# Designing an antibody Fv against Gp196

The target was Gp196 from Wphvirus: MRQQKETSICLICEEFNQDTLTLTKSSNTSDLKLEFVFIRDVKGSRHKRIKYTLLLDKKEENILYDYIDGVNSDNSIRFDDGANDLEISLNNWNRTITLSINSNDIIASQDNKQTILDLLDWRM

The starting Fv, numbered sequentially along each chain, was: VH: EVKLVESGGGLVKPGGSLKLSCAASGFTFRRYLMSWVRQTPEKRLEWVVSILIDGETHYLDSVKGRFTVSRDNARNILYLQMTSLRSEDTAMYFCARQSRTTGYDLYDGSVWGAGTSVTVSS VL: DVLMTQTPLSLPVSLGDQASISCRSSQTVLLSNGVNKLDWFLQKPGQSPKLLIYKASNRDSGVPDRFSGSGSGTDFTLKISRVEAEDLGVYYCFQRYAWPFTFGGGTKLEIK

Co-folded model of the target and the binder:
């Protein structure tokens, strides 16, 4: 019998609540999937949905974990898969996490740090 | 050692079909964005298609609807199914593994195969 | 589409000369985080293209330090401080900022 489990969290951008980041971890691959969705207004009340997806392997997840946990938090970290450029930075003055992908930002409260860390530890 | 080996090229008449293959080794294939890039007889380089790690695809407009990219992560093979071929599709077709940057300073540069030749001629 | 314009199309040099190749994009390839999504490739005769410079100014592993990339936004330059015989071939700039990704028309570096 095959077992397949996923777990995910959704970070909603503080100032632009239409914009989200969903982090999904699958038991089968141990990969972390990051799905960014940005909603932009265009002419005539139409909305444009922009989506970016990035997959991180275990080595990359460990780098992300250590950064979010504060072990190596002095600078930003970056993941670029050749098309999508993701930069993650912590701002301790205003207690935010900024996830910038291809010049589009998700800004979330650092209150989310433990939720992110718990997701990354899922399936230990 | 990273290796990309293209095959499946040849001579075909307009309106015909070909399926290109790219056998990959020396890296974790499923982790990389893969692309087909072509070089025309005039030596122009054209990006043709990319397949992202989640299976999302992006095509050059002039090939959309005629070309289909796919990947087999279990066998480490990238494919390009070409249909309704035109003379302007004549080119050397390269398989390319796109670059990755991880964390602070980890960079893994793009790598191209040697290419497979496609000629579309009456 | 982002149009990439390279100049010159042909660059004859003597060995030991400095060479300079220009690439201009029709719109910015600079991300808000300061990263230019601009790479340089060299295609030597009979070979496939090989990465030289990534993100405008970073040399790929094994690329000699006589190669340097500079520029930002829409204007980029590749310089070779002392041209050697193994540097001959066609140089391409490449943007991966916006779909579709596009190449410059190429610059052929050749002996005078």

All structures and binding outcomes described here were computed rather than measured.

## The light chain loops and their neighbours

The first candidate was H:Asp54Asn + L:Ser32Asp + L:Lys55Arg + L:Arg96Val (H: and L: mark the binder's heavy and light chains; unprefixed residues are the target's). H:Asp54 had hydrogen-bonded to Thr53 and L:Ser32 to Ser103. L:Lys55 and L:Arg96 had formed salt bridges with Asp80, and L:Arg96 also bonded to the Gly82 backbone.

Scoring suggested poorer binding than the start. The Thr53 and Ser103 bonds survived, but L:Val96 only grazed Gly82, and L:Arg55, while still paired with Asp80, lay near the like-charged Arg78. Either change may have contributed.

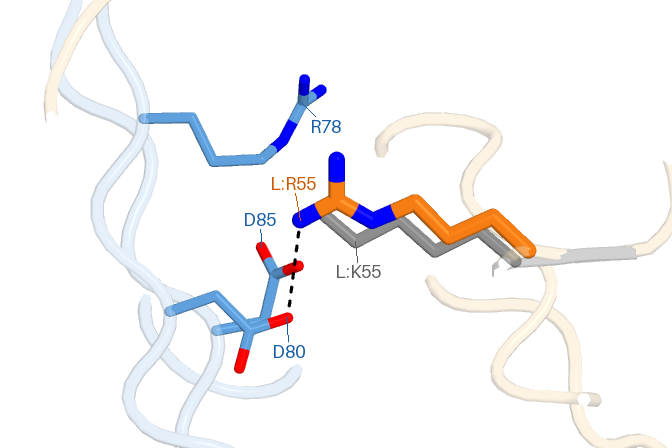
L:Lys55Arg beside Arg78, Asp80 and Asp85, with the old side chain gray, the new one orange and target residues blue. Throughout, dashed lines are the polar contacts of just the one model drawn; a bond that most other predictions lack is treated as absent in the text.

L:Phe101Leu replaced a CDR-L3 ring that rested against Ala83. Relative to the starting design, predicted binding deteriorated. Leucine made no lasting contact, probably because it was too short to reach the alanine's methyl group.

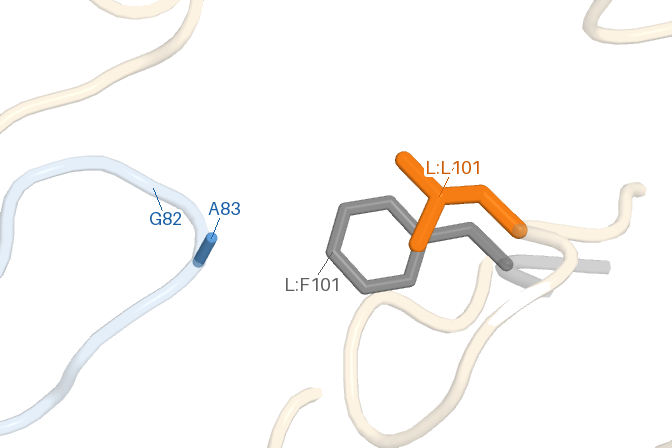
L:Phe101Leu with Gly82 and Ala83.

L:Asn33Thr altered a CDR-L1 residue that hydrogen-bonded to Asp85 and Glu87 and lay against the latter. According to the structural model, binding increased, and this became the best design so far. Threonine gave up both bonds but stayed against Glu87, while H:Thr101 gained contact with Arg78. The contacts do not clearly explain the gain, though hydrogen bonds to exposed carboxylates often add little because water competes for them.

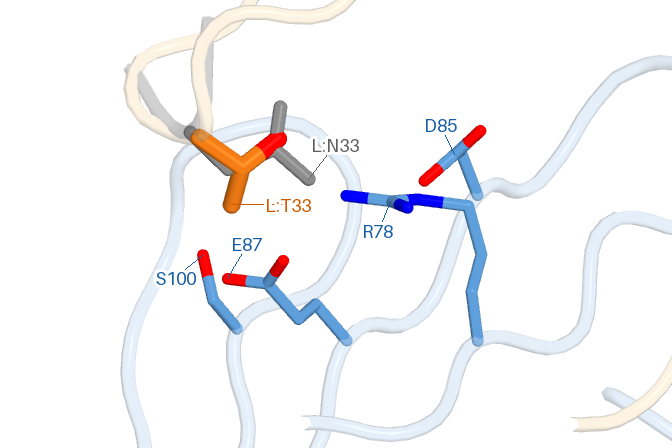
L:Asn33Thr among Arg78, Asp85, Glu87 and Ser100.

## The acidic surfaces facing CDR-H1 and CDR-L1

Next came H:Arg31His + H:Ser99Thr + L:Thr33Lys + L:Lys37Tyr. H:Arg31 had paired with Asp57, H:Ser99 had a backbone bond to Gly82, L:Thr33 touched Glu87, and L:Lys37 paired with Asp80 while lying against Asp85.

Scoring suggested much poorer binding. H:His31 reached Asp31, Leu55 and Asp57, H:Thr99 kept the backbone bond, L:Lys33 paired with Glu87, and L:Tyr37 hydrogen-bonded to Asp85. Removing the positive charge between Asp80 and Asp85 may have outweighed these contacts, although that substitution was not tested alone.

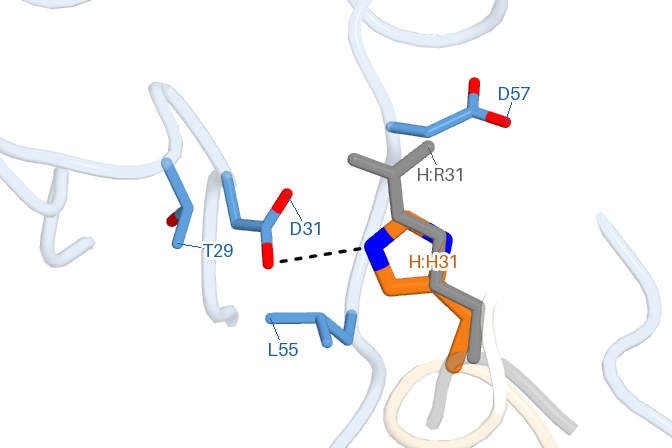
H:Arg31His with Thr29, Asp31, Leu55 and Asp57.

In H:Ile53Val + H:Leu106Asp + L:Ser32Arg + L:Lys37Asp, the outgoing residues had, respectively, contacted Leu55, brushed Lys59, bonded to Ser103 and paired with Asp80. Against the best design so far, predicted binding deteriorated sharply, and the complex could not be modelled reliably. Repulsion between L:Asp37 and the target's Asp80 and Asp85 is one plausible cause.

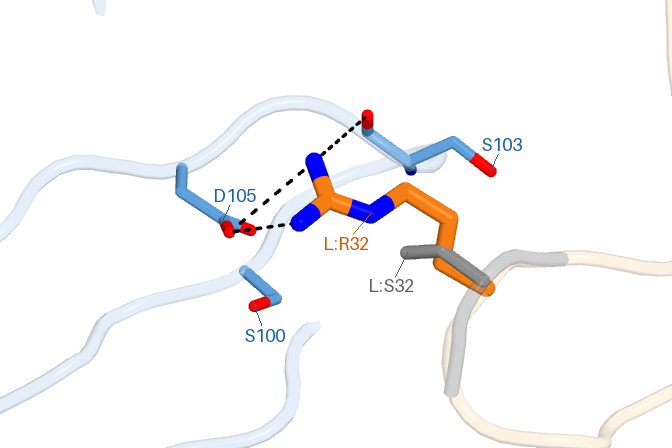
L:Ser32Arg with Ser100, Ser103 and Asp105.

## Side chains around Ala83 and Lys59

L:Phe101Met returned to the ring that lay against Ala83. According to the model, binding was essentially unaffected, so phenylalanine stayed. Methionine preserved the contact that leucine had lost, suggesting that reach mattered more here than aromaticity.

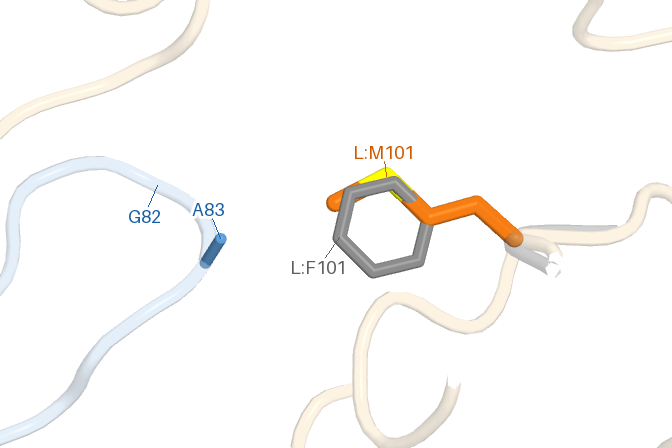
L:Phe101Met with Gly82 and Ala83.

H:Leu106Phe enlarged a CDR-H3 residue that only skimmed Lys59. Scoring suggested roughly unchanged binding, and leucine was retained. The ring was equally peripheral, so its extra surface apparently found nothing to cover.

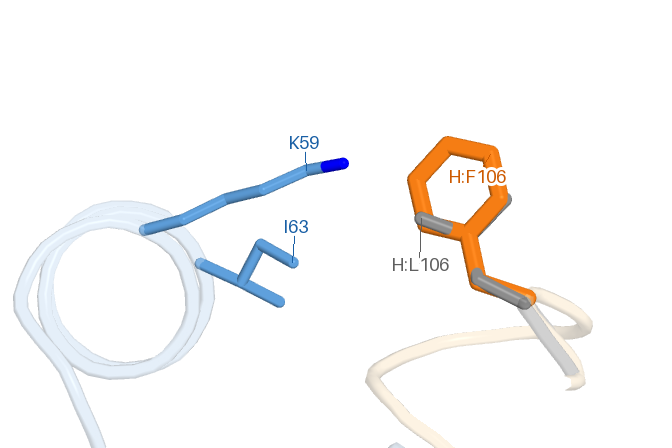
H:Leu106Phe near Lys59 and Ile63.

H:Leu33Trp changed a CDR-H1 residue that sat against Ala83. Relative to the best design so far, predicted binding deteriorated. Tryptophan touched Gly82 and Ala83 and bonded to the Asp81 backbone, but CDR-H3 lost its Arg78 contacts, including a backbone bond, and its contact with Glu60. The bulky indole probably displaced that loop.

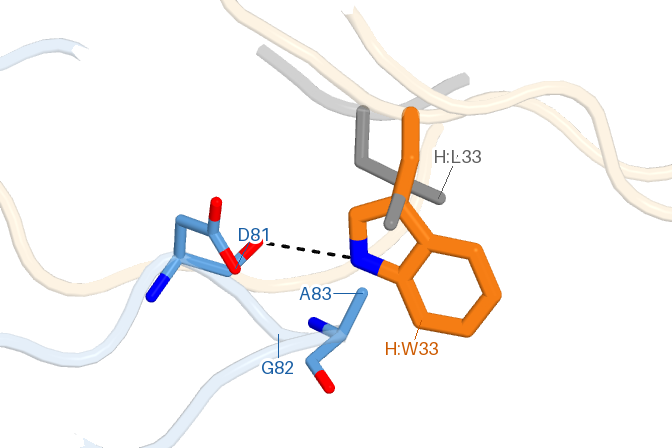
H:Leu33Trp with Asp81, Gly82 and Ala83.

## CDR-H3 and the adjoining CDR-L1

H:Thr102Asn replaced a residue lying against Glu60 and Phe79. According to the model, binding was about the same, and the substitution was not adopted. Asparagine held no persistent contact, while H:Tyr104 shifted from Ile77 to Ile63. Threonine's packing seemingly contributed little, or the shift compensated for its loss.

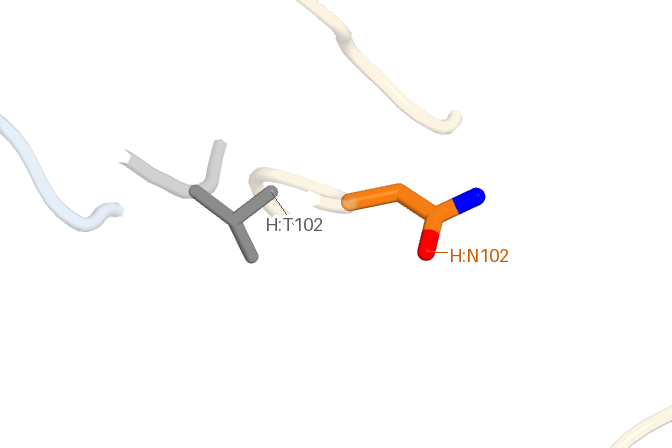
H:Thr102Asn, with the old binder superimposed on the new pose and no target residue close enough to be drawn.

The next candidate was H:Ser99Arg + H:Thr101Ser + H:Tyr104Gly + L:Leu31Asn. H:Ser99 and H:Thr101 had made backbone bonds to Gly82 and Asp80, H:Tyr104 had contacted Asn72 and Ile77, and L:Leu31 had covered Asp85 and Asn102.

Scoring suggested far poorer binding, with no dependable arrangement of the complex. Arginine may have crowded the backbone pairing while the other substitutions removed packing surface, but their effects cannot be separated.

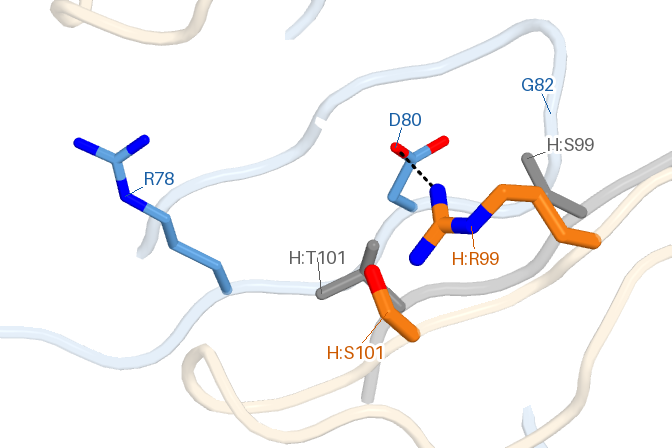
H:Thr101Ser and H:Ser99Arg with Arg78, Asp80 and Gly82.

H:Leu106Met revisited the glancing contact with Lys59. Predicted binding persisted essentially unchanged, and leucine again stayed. Methionine also only brushed the lysine, consistent with an edge position indifferent to which of these hydrophobic residues it carried.

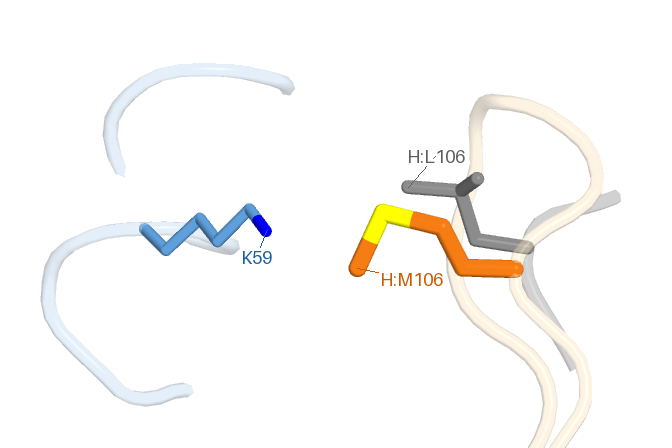
H:Leu106Met beside Lys59.

H:Tyr104Phe + L:Leu31Phe + L:Thr33Ile + L:Lys37Pro followed. The tyrosine had bonded to the Asn72 backbone and touched Ile77, the leucine had covered Asp85 and Asn102, the threonine had touched Glu87, and the lysine had paired with Asp80.

According to the model, binding decreased greatly. L:Phe31 kept leucine's contacts and added a backbone bond to Ser103, but H:Phe104 only grazed Ile63, L:Ile33 and L:Pro37 disengaged, and CDR-H3 lost its backbone bond to Arg78. Every candidate lacking L:Lys37 had fared badly in the predictions, which implicates that residue without isolating it.

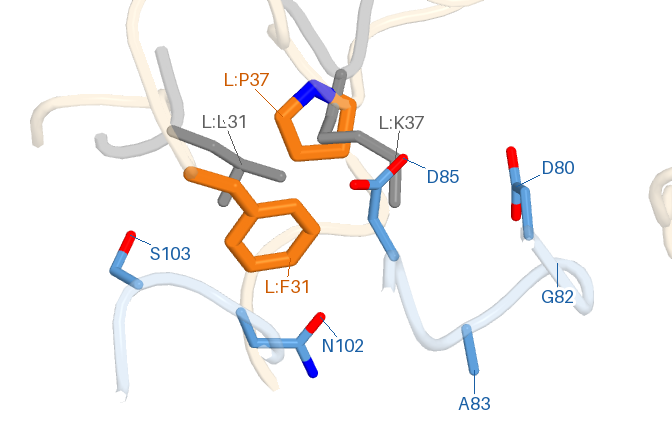
L:Leu31Phe and L:Lys37Pro with Asp80, Gly82, Ala83, Asp85, Asn102 and Ser103.

H:Gly103Glu added a side chain to a residue whose backbone bonded to Arg78. Scoring suggested little change in binding, so glycine remained. Glutamate kept that bond, added another to the Arg78 backbone and touched Ile77. These gains were perhaps offset by repulsion from nearby Asp74 and the loss of the salt bridge between H:Arg31 and Asp57.

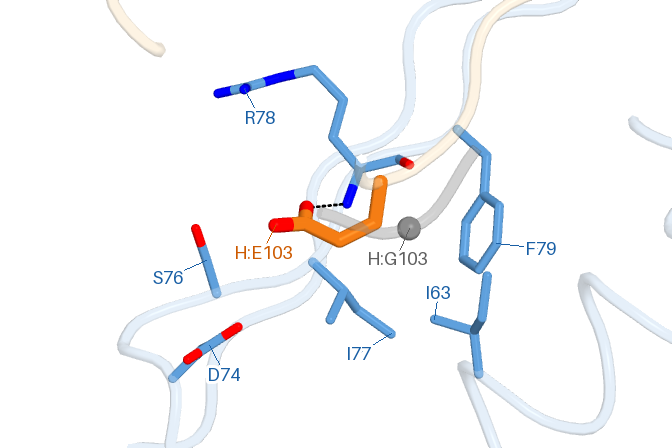
H:Gly103Glu among Ile63, Asp74, Ser76, Ile77, Arg78 and Phe79.

L:Leu31Lys put a charge on the residue covering Asp85 and Asn102. Relative to the best design so far, predicted binding deteriorated severely, and the model could no longer place the Fv with confidence. Despite the neighbouring aspartate, this position probably needed nonpolar packing, since a partly buried lysine is costly to strip of water.

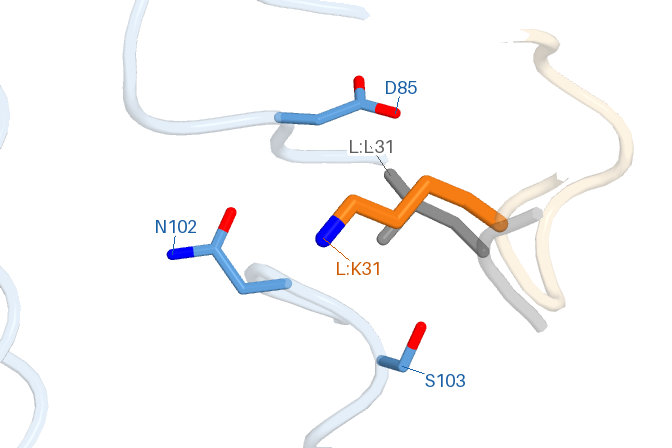
L:Leu31Lys with Asp85, Asn102 and Ser103.

## The Leu55 patch and the segment from Asp80 to Ala83

H:Arg31Tyr replaced the CDR-H1 arginine that formed a salt bridge with Asp57. According to the model, binding increased, making this the best design so far. Tyrosine lay across Asp31, Leu55 and Asp57 and hydrogen-bonded to Asp31. Its broad ring probably offered more than an exposed ion pair. Histidine had made similar contacts, but its companion substitutions may have masked any benefit.

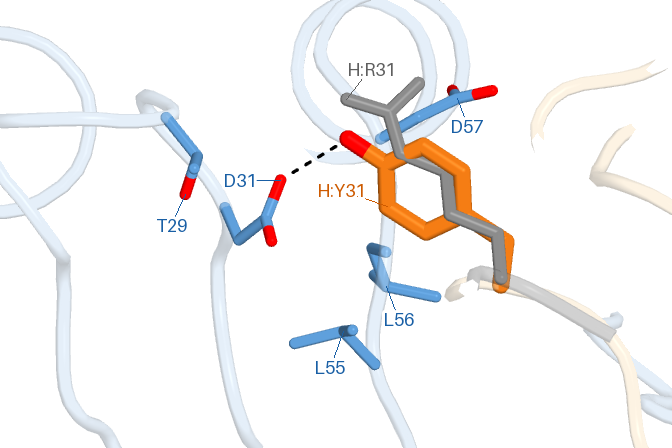
H:Arg31Tyr with Thr29, Asp31, Leu55, Leu56 and Asp57.

The next candidate was H:Leu33Val + H:Thr101Ile + H:Thr102Val + L:Asp60Ala. H:Leu33 had touched Ala83, H:Thr101 had a backbone bond to Asp80, H:Thr102 had touched Glu60, and L:Asp60 had no regular partner.

Scoring suggested better binding, and all four substitutions were carried forward. H:Val33 contacted Asp81 as well as Ala83, H:Ile101 added packing to its Asp80 bond, and H:Val102 reached both Glu60 and Phe79; L:Ala60 remained out of contact. Elsewhere, L:Lys37 gained a salt bridge with Asp85, while L:Phe101 left Ala83 and L:Arg96 lost its Gly82 bond. Snugger nonpolar packing is a reasonable explanation, but no single substitution can be credited.

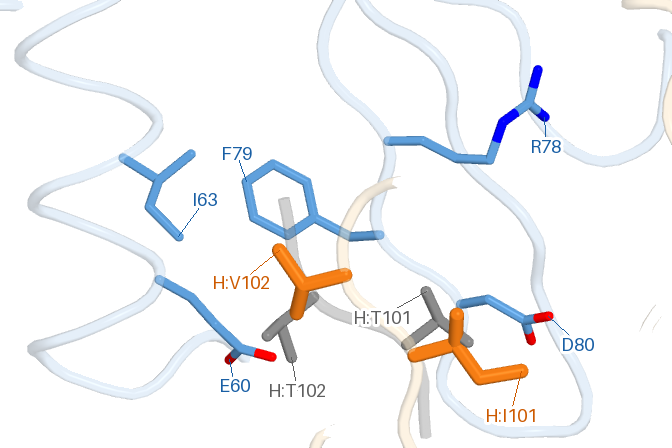
H:Thr102Val and H:Thr101Ile with Glu60, Ile63, Arg78, Phe79 and Asp80.

L:Arg96His altered a CDR-L3 residue paired with Asp80. Predicted binding persisted at about the same level, and arginine was kept. Histidine exchanged the salt bridge for packing and a hydrogen bond at the Gly82 backbone. The trade was probably tolerable because L:Lys37 and L:Lys55 already served Asp80.

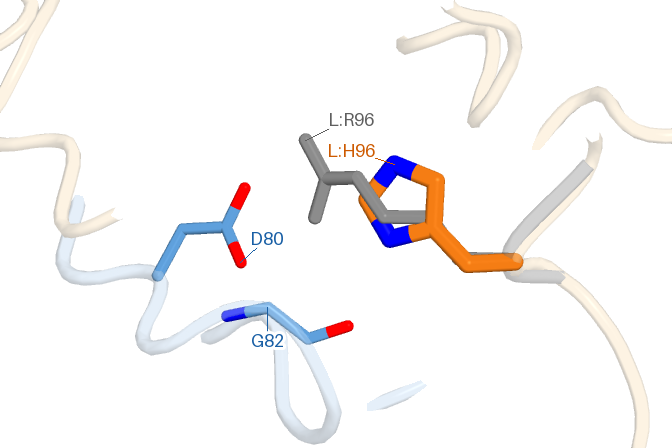
L:Arg96His with Asp80 and Gly82.

## The assembled interface

The best design overall carried H:Arg31Tyr + H:Leu33Val + H:Thr101Ile + H:Thr102Val + L:Asn33Thr + L:Asp60Ala. It had a confidently modelled interface and was predicted to bind far better than the start.

Its sequence was: VH: EVKLVESGGGLVKPGGSLKLSCAASGFTFRYYVMSWVRQTPEKRLEWVVSILIDGETHYLDSVKGRFTVSRDNARNILYLQMTSLRSEDTAMYFCARQSRIVGYDLYDGSVWGAGTSVTVSS VL: DVLMTQTPLSLPVSLGDQASISCRSSQTVLLSTGVNKLDWFLQKPGQSPKLLIYKASNRASGVPDRFSGSGSGTDFTLKISRVEAEDLGVYYCFQRYAWPFTFGGGTKLEIK

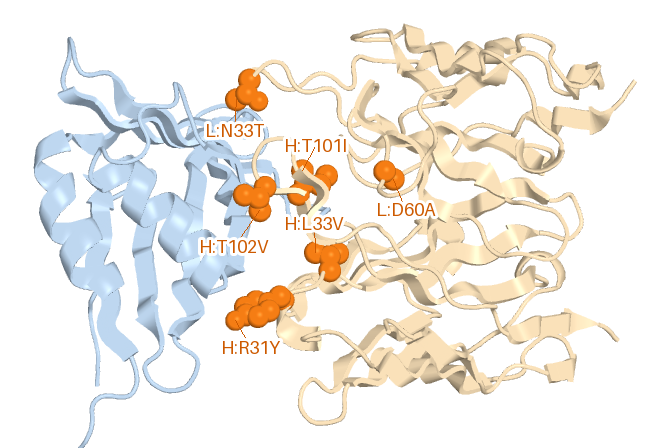
The whole final complex, with the target pale blue, the binder pale orange and side chains that differ from the start as orange spheres.

## What Gp196 wants from a binder

The predictions favored a CDR-H3 whose backbone bonded to Arg78, Asp80 and Gly82 through H:Gly103, H:Ile101 and H:Ser99, with H:Arg100 paired to Glu60. Branched nonpolar residues at heavy positions 33, 101 and 102 were favored as a group. At the Leu55 patch, H:Tyr31 was preferred to arginine, alongside the unchanged H:Ile53.

On the light chain, the predictions favored keeping L:Lys37 and L:Lys55 against Asp80 and Asp85, nonpolar L:Leu31 over Asp85 and Asn102, and small L:Thr33 beside Glu87. Histidine could stand in for L:Arg96 and methionine for L:Phe101, while exchanging hydrophobic residues for H:Leu106 gained nothing.

The predictions argued against tryptophan at heavy position 33, lysine at light position 31, leucine at light position 101 and, less directly, any replacement of L:Lys37. Although this surface was acidic, positive charge appeared to suit only particular sites, and close packing often counted for more.